# Editing a nanobody against a Streptomyces anti-sigma factor antagonist

The target, an anti-sigma factor antagonist from Streptomyces: MSKTRTRSVPHPTEQPVRGATVLELRGEVDLARVPSLSARLDTLTAHGQPDLILDLRHVSFIDCAGLGVLCRARNRTLARQGRLRLVSDSGRFLRVLRHAGLSGVFEVHPHLPAGPTLTTATG

The starting nanobody, numbered sequentially rather than by an antibody scheme: QLQLVESGGGLVQAGGSMRLSCAASRNIRGFIMGWHRQAPGKQRELVAKILGDFTIYADSVKGRFTISRDNTKNTVYLQMNSLKVEDTAVYYCAAFDLGEITKYWGQGTQVTVSS

Here is the predicted structure of the unmutated complex.
């Protein structure tokens, strides 16, 4: 399975396909990481109708600053009529969202979506 | 353990403003901080919470209340403007520890809004 690509050269009879961008996060998502992660997510959500997937399956820890960065990205995405999805199969992460009062705030999936239109980005 | 002490409550006329403070016994950087309130005969309800620099408000207070925090002072604030009689309640500071999945509450401060 090849790495995801969502950009192709436009054909005369087709519009450019803009697919979802996948950003994989690893390790700790905490206060120390906030400046770099926030800057990256601001870039990925700067265009109209961003379609962003944050893959959290390899995240070992997230604190309230990290959650705040995710919430900022969601708000930016929705303001531009886009879509933000989180990928996590962690019962602990789902409990953290529930206790933080964020159940139903995020679209959470246990696996990356199947499909031909994903672009992989590393954060 | 984390101890939370609210202050700043009292009597205020409708249309007025009031600022509540919540002093924490130690560093609050790792906590989700919030304010809840309980009116007589009603269940405790969320008013506002802050996580990092992101804030969430109950619909009934949006545009009138502002939560903020000062991590150097281990203090959380609730600025309440355009107060209404229905804002009368005991206001509680809350902290949620994501690491231990533990919630802490203050003792509460009374806010009474008279018409």
């Amino acid at each position: 399975m090849s790495k995801t690509r969502t950009r192709s050269v436009p054909h005369p009879t087709e519009q450019p396909v803009r697919g979802a961008t996948v950003l994989e996060l690893r390790g700790e998502v905490d206060l120390a990481r906030v400046p770099s992660l926030s800057a990256r997510l601001d870039t990925l959500t700067a265009h109209g109708q961003p379609d962003l997937i944050l893959d959290l399956r390899h995240v070992s820890f997230i604190d309230c600053a990290g959650l705040g960065v995710l919430c900022r990205a969601r708000n930016r995405t929705l303001a531009r009529q886009g879509r933000l999805r989180l990928v996590s199969d962690s019962g602990r992460f789902l409990r953290v969202l529930r206790h933080a009062g964020l159940s139903g705030v995020f679209e959470v999936h246990p696996h990356l979506p199947a499909g031909p239109t994903l672009t992989t980005a590393t954060g | 353990q984390l101890q939370l002490v609210e202050s700043g409550g009292g009597l205020v006329q409708a249309g007025g403003s009031m600022r509540l403070s919540c002093a924490a016994s130690r560093n609050i950087r790792g906590f989700i901080m919030g304010w809840h309130r309980q009116a007589p005969g009603k269940q405790r309800e969320l008013v506002a919470k802050i996580l990092g620099d992101f804030t969430i408000y109950a619909d009934s207070v949006k545009g009138r209340f502002t939560i903020s925090r000062d991590n150097t002072k281990n203090t959380v604030y609730l600025q309440m403007n355009s107060l209404k009689v229905e804002d009368t309640a005991v206001y509680y500071c809350a902290a949620f520890d994501l690491g231990e999945i533990t919630k802490y509450w203050g003792q509460g401060t009374q806010v009474t809004v008279s018409s």

All structures and outcomes here were predicted by computation, and none was measured in an assay.

Trial 1. The edit G30M replaced a CDR1 glycine that grazed target C64. Introduced into the starting design, it produced no net change in predicted binding and was not kept. The methionine rested against target D63, but a nonpolar side chain probably gained little beside a charged one.

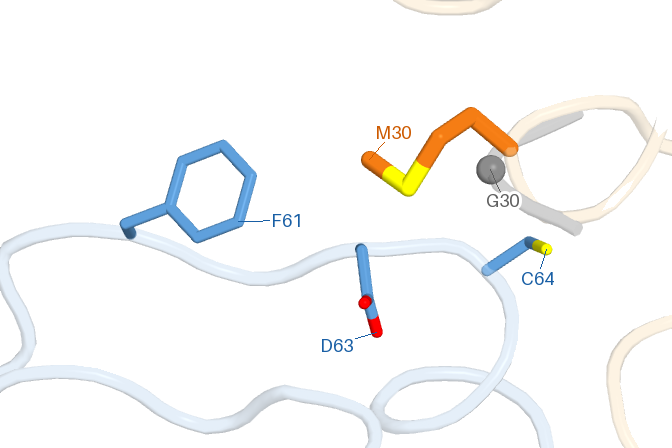
G30M near target F61, D63 and C64, with the old residue in gray, the new side chain in orange and target residues in blue. Throughout, dashed lines are the polar contacts of just the one model drawn; the text goes by what most predictions agree on, which may be fewer bonds.

Trial 2. I32E put a carboxylate in place of a CDR1 isoleucine that lay against target A100. Predicted binding deteriorated, so isoleucine stayed. The glutamate could not be placed reliably, but a charge would plausibly be unwelcome next to the alanine's methyl group.

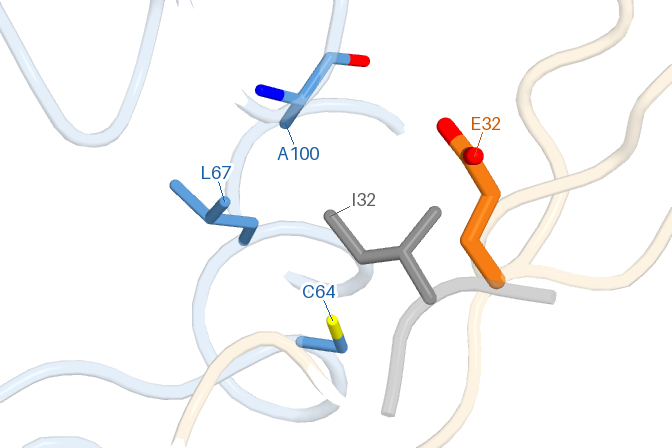
I32E with target C64, L67 and A100.

Trial 3. L51I changed the branching of a CDR2 side chain that touched target L67. With it in place, the binder was predicted to outperform the working design, and the edit was carried forward. Isoleucine held on to L67 and also reached target G68 and L102, suggesting that its shape better fitted this nonpolar patch.

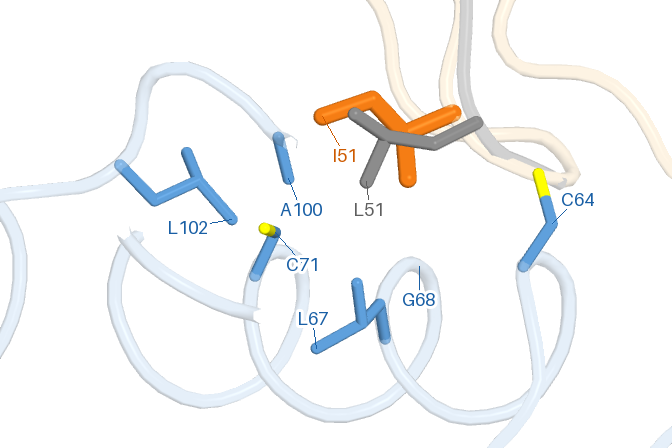
L51I with target C64, L67, G68, C71, A100 and L102.

Trial 4. R29L removed the charge from a CDR1 position that brushed target L31. It produced a loss in predicted binding and was discarded. Leucine only skimmed target L31, C64 and A65. Elsewhere, binder I32 gained target C64, while binder F54 lost target G68 and R72, so the cost may have come from a shift in how the nanobody sat.

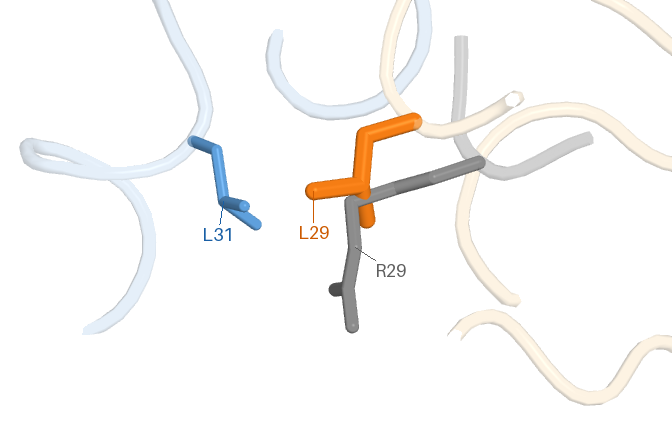
R29L beside target L31.

Trial 5. I56E made an acidic residue of a CDR2 isoleucine that had only marginal contact with target L102. Modelled binding improved, and the edit joined L51I in the working design. The glutamate had no persistent target contact, but in CDR3, binder G99 gained a backbone hydrogen bond to target R92 and binder I101 met target R95. The benefit may have been indirect, since contacts at the edited position did not explain it.

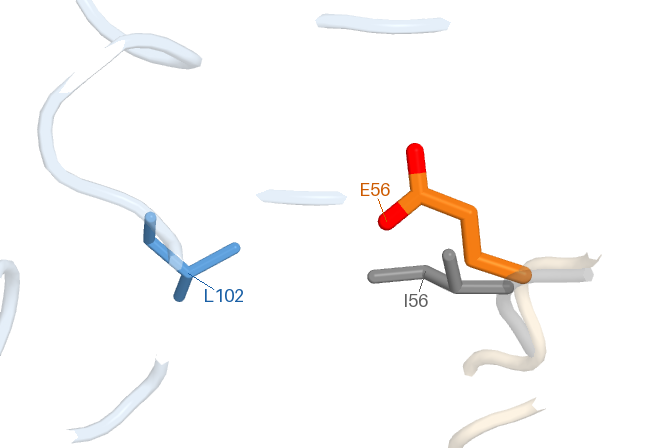
I56E beside target L102.

Trial 6. F54Y added a hydroxyl to the CDR2 ring that lay across target G68, C71, R72 and N75. The resulting binder underperformed the working design in the prediction, and phenylalanine was retained. Tyrosine kept only C71 and N75. Binder L98 also traded target V96 for C64, and binder I101 lost target R95. The hydroxyl probably prevented the ring from sitting as closely along the helix.

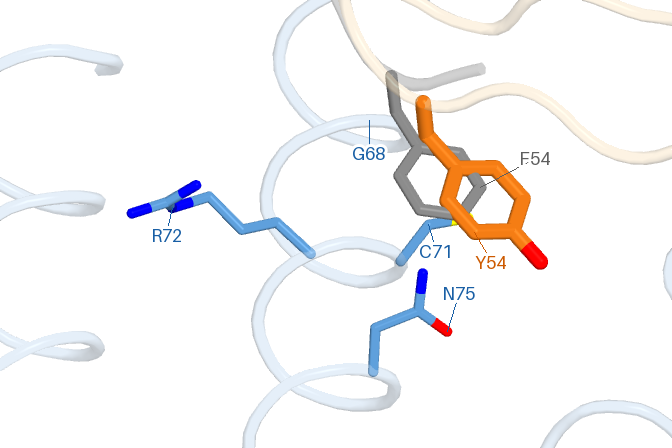
F54Y with target G68, C71, R72 and N75.

Trial 7. I32L altered the CDR1 isoleucine, which at this stage lightly touched target C64, L67 and A100. Introduced into the working design, it produced a large loss in predicted binding and was dropped. The leucine's placement was uncertain, so contacts offered no explanation, although the result suggested that hydrophobicity alone was not enough here.

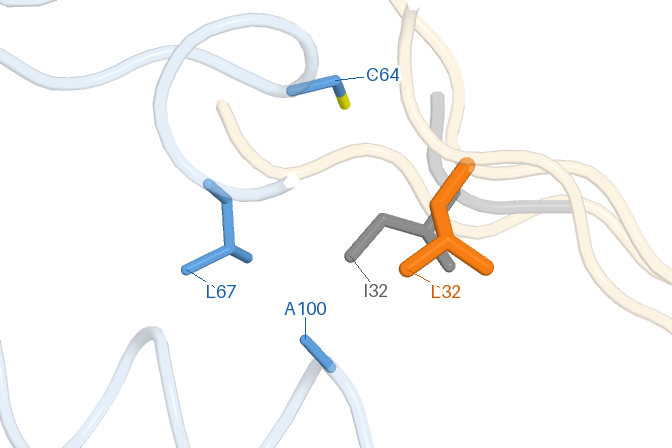
I32L with target C64, L67 and A100.

Trial 8. L98V shortened a CDR3 side chain that rested on target D63 and V96. Predicted binding improved, and the edit was kept alongside L51I and I56E. Valine stayed against D63 and exchanged V96 for target C64 and L67. A compact side chain, branched at its beta carbon, apparently nestled better against the start of that helix.

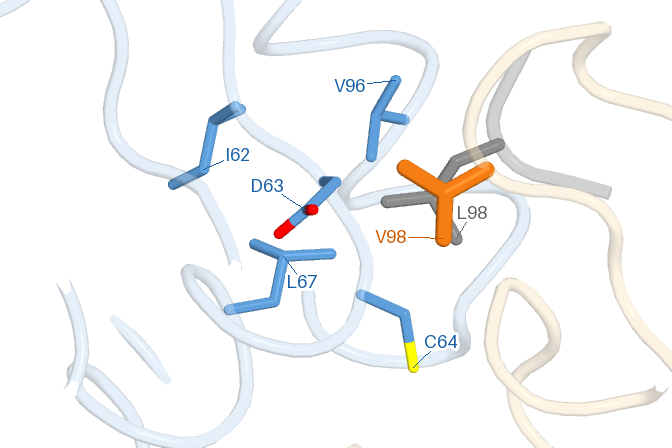
L98V with target I62, D63, C64, L67 and V96.

Trial 9. G52A added a methyl group to a CDR2 glycine that grazed target C64 and A65. With it in place, the binder was predicted to fall short of the working design, so glycine remained. Alanine made only faint contact with target C64 and G68, while binder I51 lost target G68 and binder F54 lost target N75. Even this small addition may have displaced its neighbours in the loop.

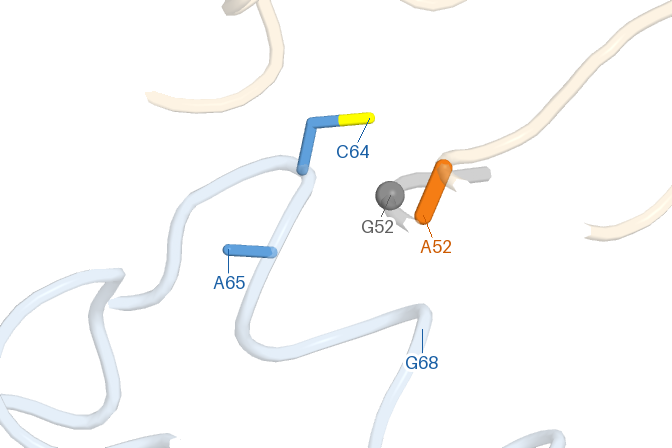
G52A with target C64, A65 and G68.

Trial 10. V98I lengthened the CDR3 valine that sat against target D63, C64 and L67. It produced no net change in computed binding, and valine stayed. Isoleucine touched target C64 and V96, and binder I32 lost target A100. Because isoleucine matched valine, which had beaten leucine, beta branching seemed to matter more than the exact contacts.

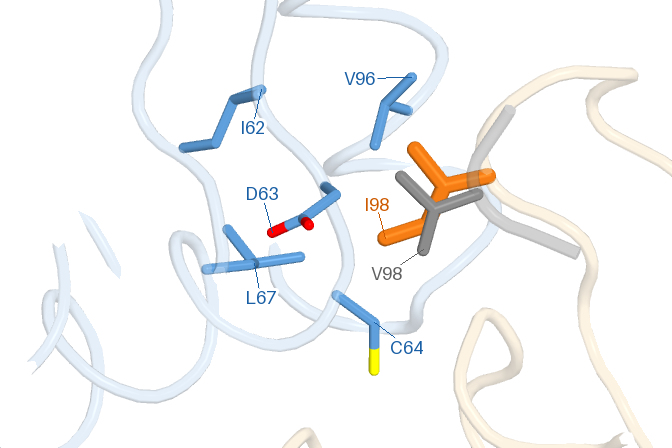
V98I with target I62, D63, C64, L67 and V96.

Trial 11. I51Y placed an aromatic ring where the CDR2 isoleucine met target L67, G68 and L102. Predicted binding deteriorated sharply, and the edit was discarded. Tyrosine kept L67 and G68 but exchanged L102 for target C71. Binder I32 gained target C64, and binder F54 lost target N75. The ring was probably too bulky for the space that isoleucine filled and may have crowded F54.

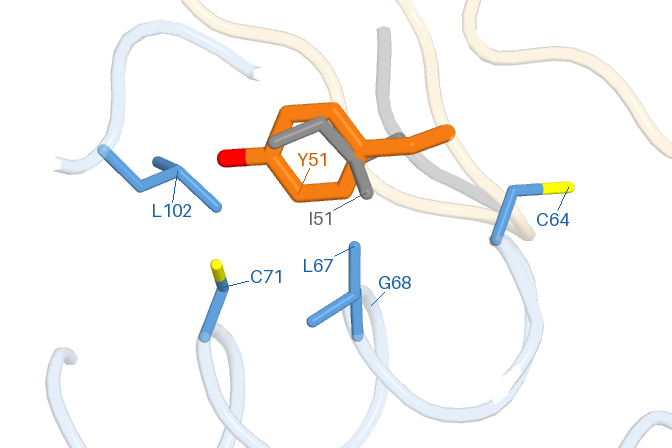
I51Y with target C64, L67, G68, C71 and L102.

Trial 12. G99A replaced the CDR3 glycine whose backbone formed a hydrogen bond with target R92. With alanine in place, the binder matched the working design in the prediction, and the edit was not adopted. The hydrogen bond persisted and the methyl group found no new partner, which probably explained the lack of change.

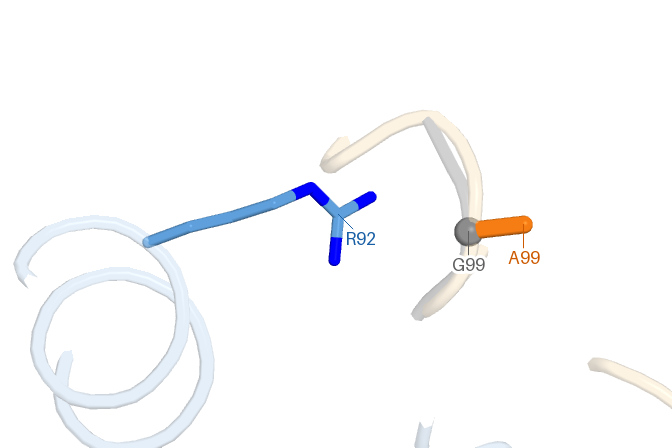
G99A beside target R92.

Trial 13. I32L was tried again, now in a working design that carried V98 and in which I32 lay against target A100. It produced a large loss in predicted binding, and isoleucine was retained. Leucine still touched A100, but binder F54 lost target G68 and R72. Moving the branch may have changed how the neighbouring CDR2 loop met the target.

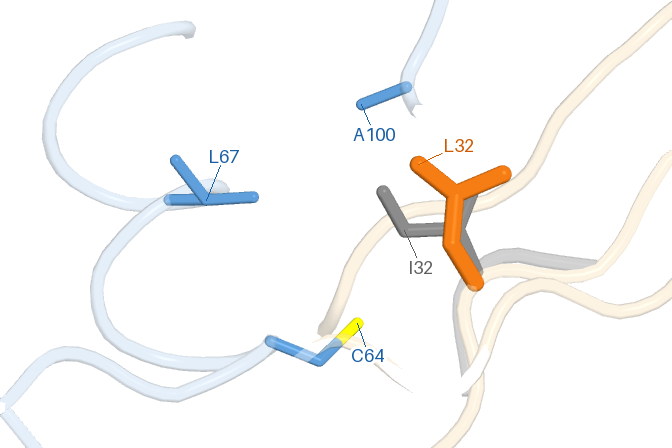
I32L with target C64, L67 and A100.

Trial 14. I101W enlarged the CDR3 residue that contacted target R92, R95, V96 and H99. Modelled binding deteriorated greatly, and the edit was dropped. Tryptophan kept all of these but R92. New contacts joined binder K49 to target G101 and binder F54 to target L102, and binder D53 formed a salt bridge with target R72. However, F54 lost target G68 and R72, and binder F96 lost target A100. The large ring probably forced a rearrangement that cost more than the new contacts repaid.

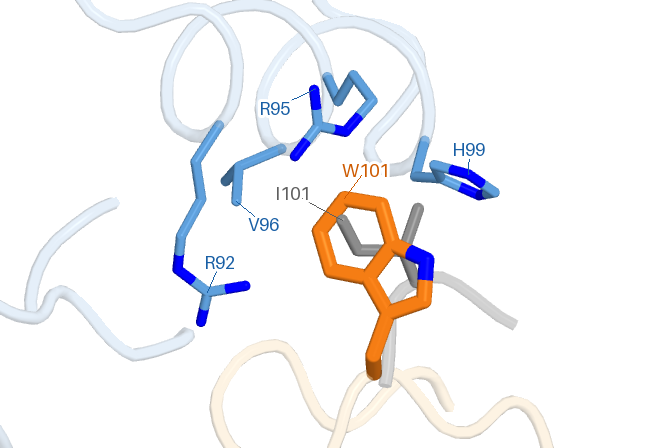
I101W with target R92, R95, V96 and H99.

Trial 15. V98F put a phenyl ring where the CDR3 valine touched target D63, C64 and L67. This binder was predicted to underperform the working design by a wide margin, so valine remained. Phenylalanine kept those contacts and added target V96, but binder G99 lost its hydrogen bond to target R92, and binder I101 lost target R92 and V96. The extra bulk seemed to push the adjoining part of CDR3 away from that helix.

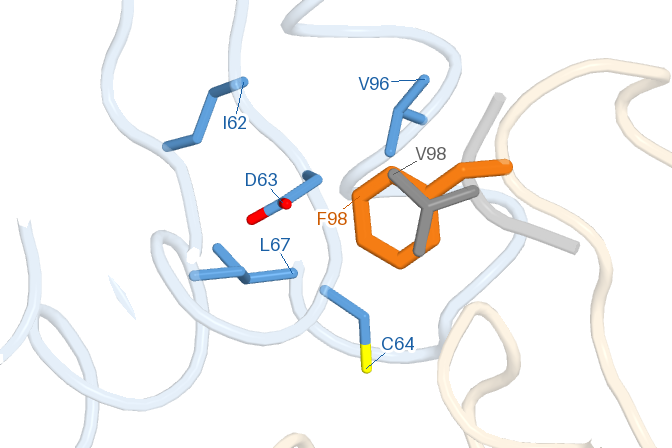
V98F with target I62, D63, C64, L67 and V96.

Trial 16. R29Y replaced the CDR1 arginine, then in glancing contact with target L31 and C64. It produced no net change in predicted binding and was not kept. Tyrosine settled more firmly against L31. Since leucine had fared worse here, a long side chain with a polar tip may have suited the position, although the contacts did not establish this.

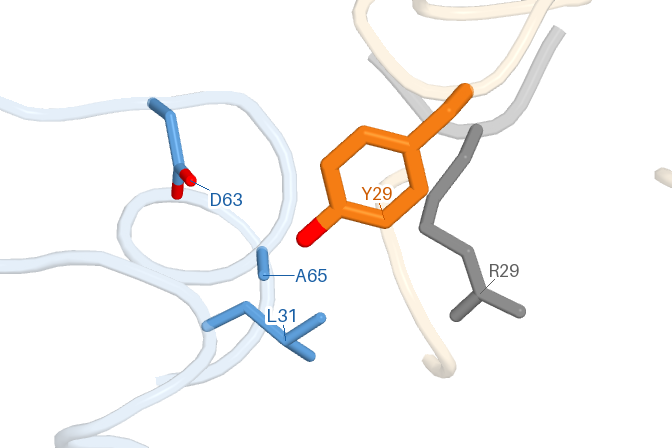
R29Y with target L31, D63 and A65.

The best design overall carried L51I, I56E and L98V. It was predicted to bind far better than the starting nanobody, and its interface was modelled with confidence.

Its sequence: QLQLVESGGGLVQAGGSMRLSCAASRNIRGFIMGWHRQAPGKQRELVAKIIGDFTEYADSVKGRFTISRDNTKNTVYLQMNSLKVEDTAVYYCAAFDVGEITKYWGQGTQVTVSS

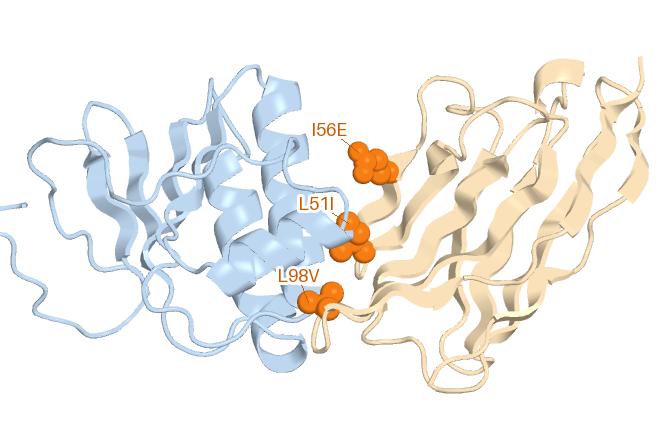
The whole final complex, with the target in pale blue, the binder in pale orange and the side chains changed by L51I, I56E and L98V as orange spheres.

The predictions favored closely fitted nonpolar side chains against two helical stretches of the target. On the stretch from C64 to N75, they favored isoleucine at binder position 51, which also reached target L102, phenylalanine at 54, and valine or isoleucine at 98. On the stretch from R92 to A100, they favored isoleucine at binder positions 32 and 101. Binder F96 lay against target H99 and A100, and binder K49 formed hydrogen bonds to the backbone of target A100 and G101, although neither binder residue was varied. The backbone hydrogen bond from binder position 99 to target R92 tolerated glycine or alanine. At the margins, glycine was preferred to alanine at binder position 52, and glutamate to isoleucine at 56.

The predictions weighed most heavily against bulky aromatic rings at binder positions 51, 98 and 101 and against leucine at 32. They also disfavored glutamate at 32, tyrosine at 54 and leucine at 29. Overall, they favored compact, beta-branched side chains that filled their own sites while leaving binder F54 and CDR3 seated on the target.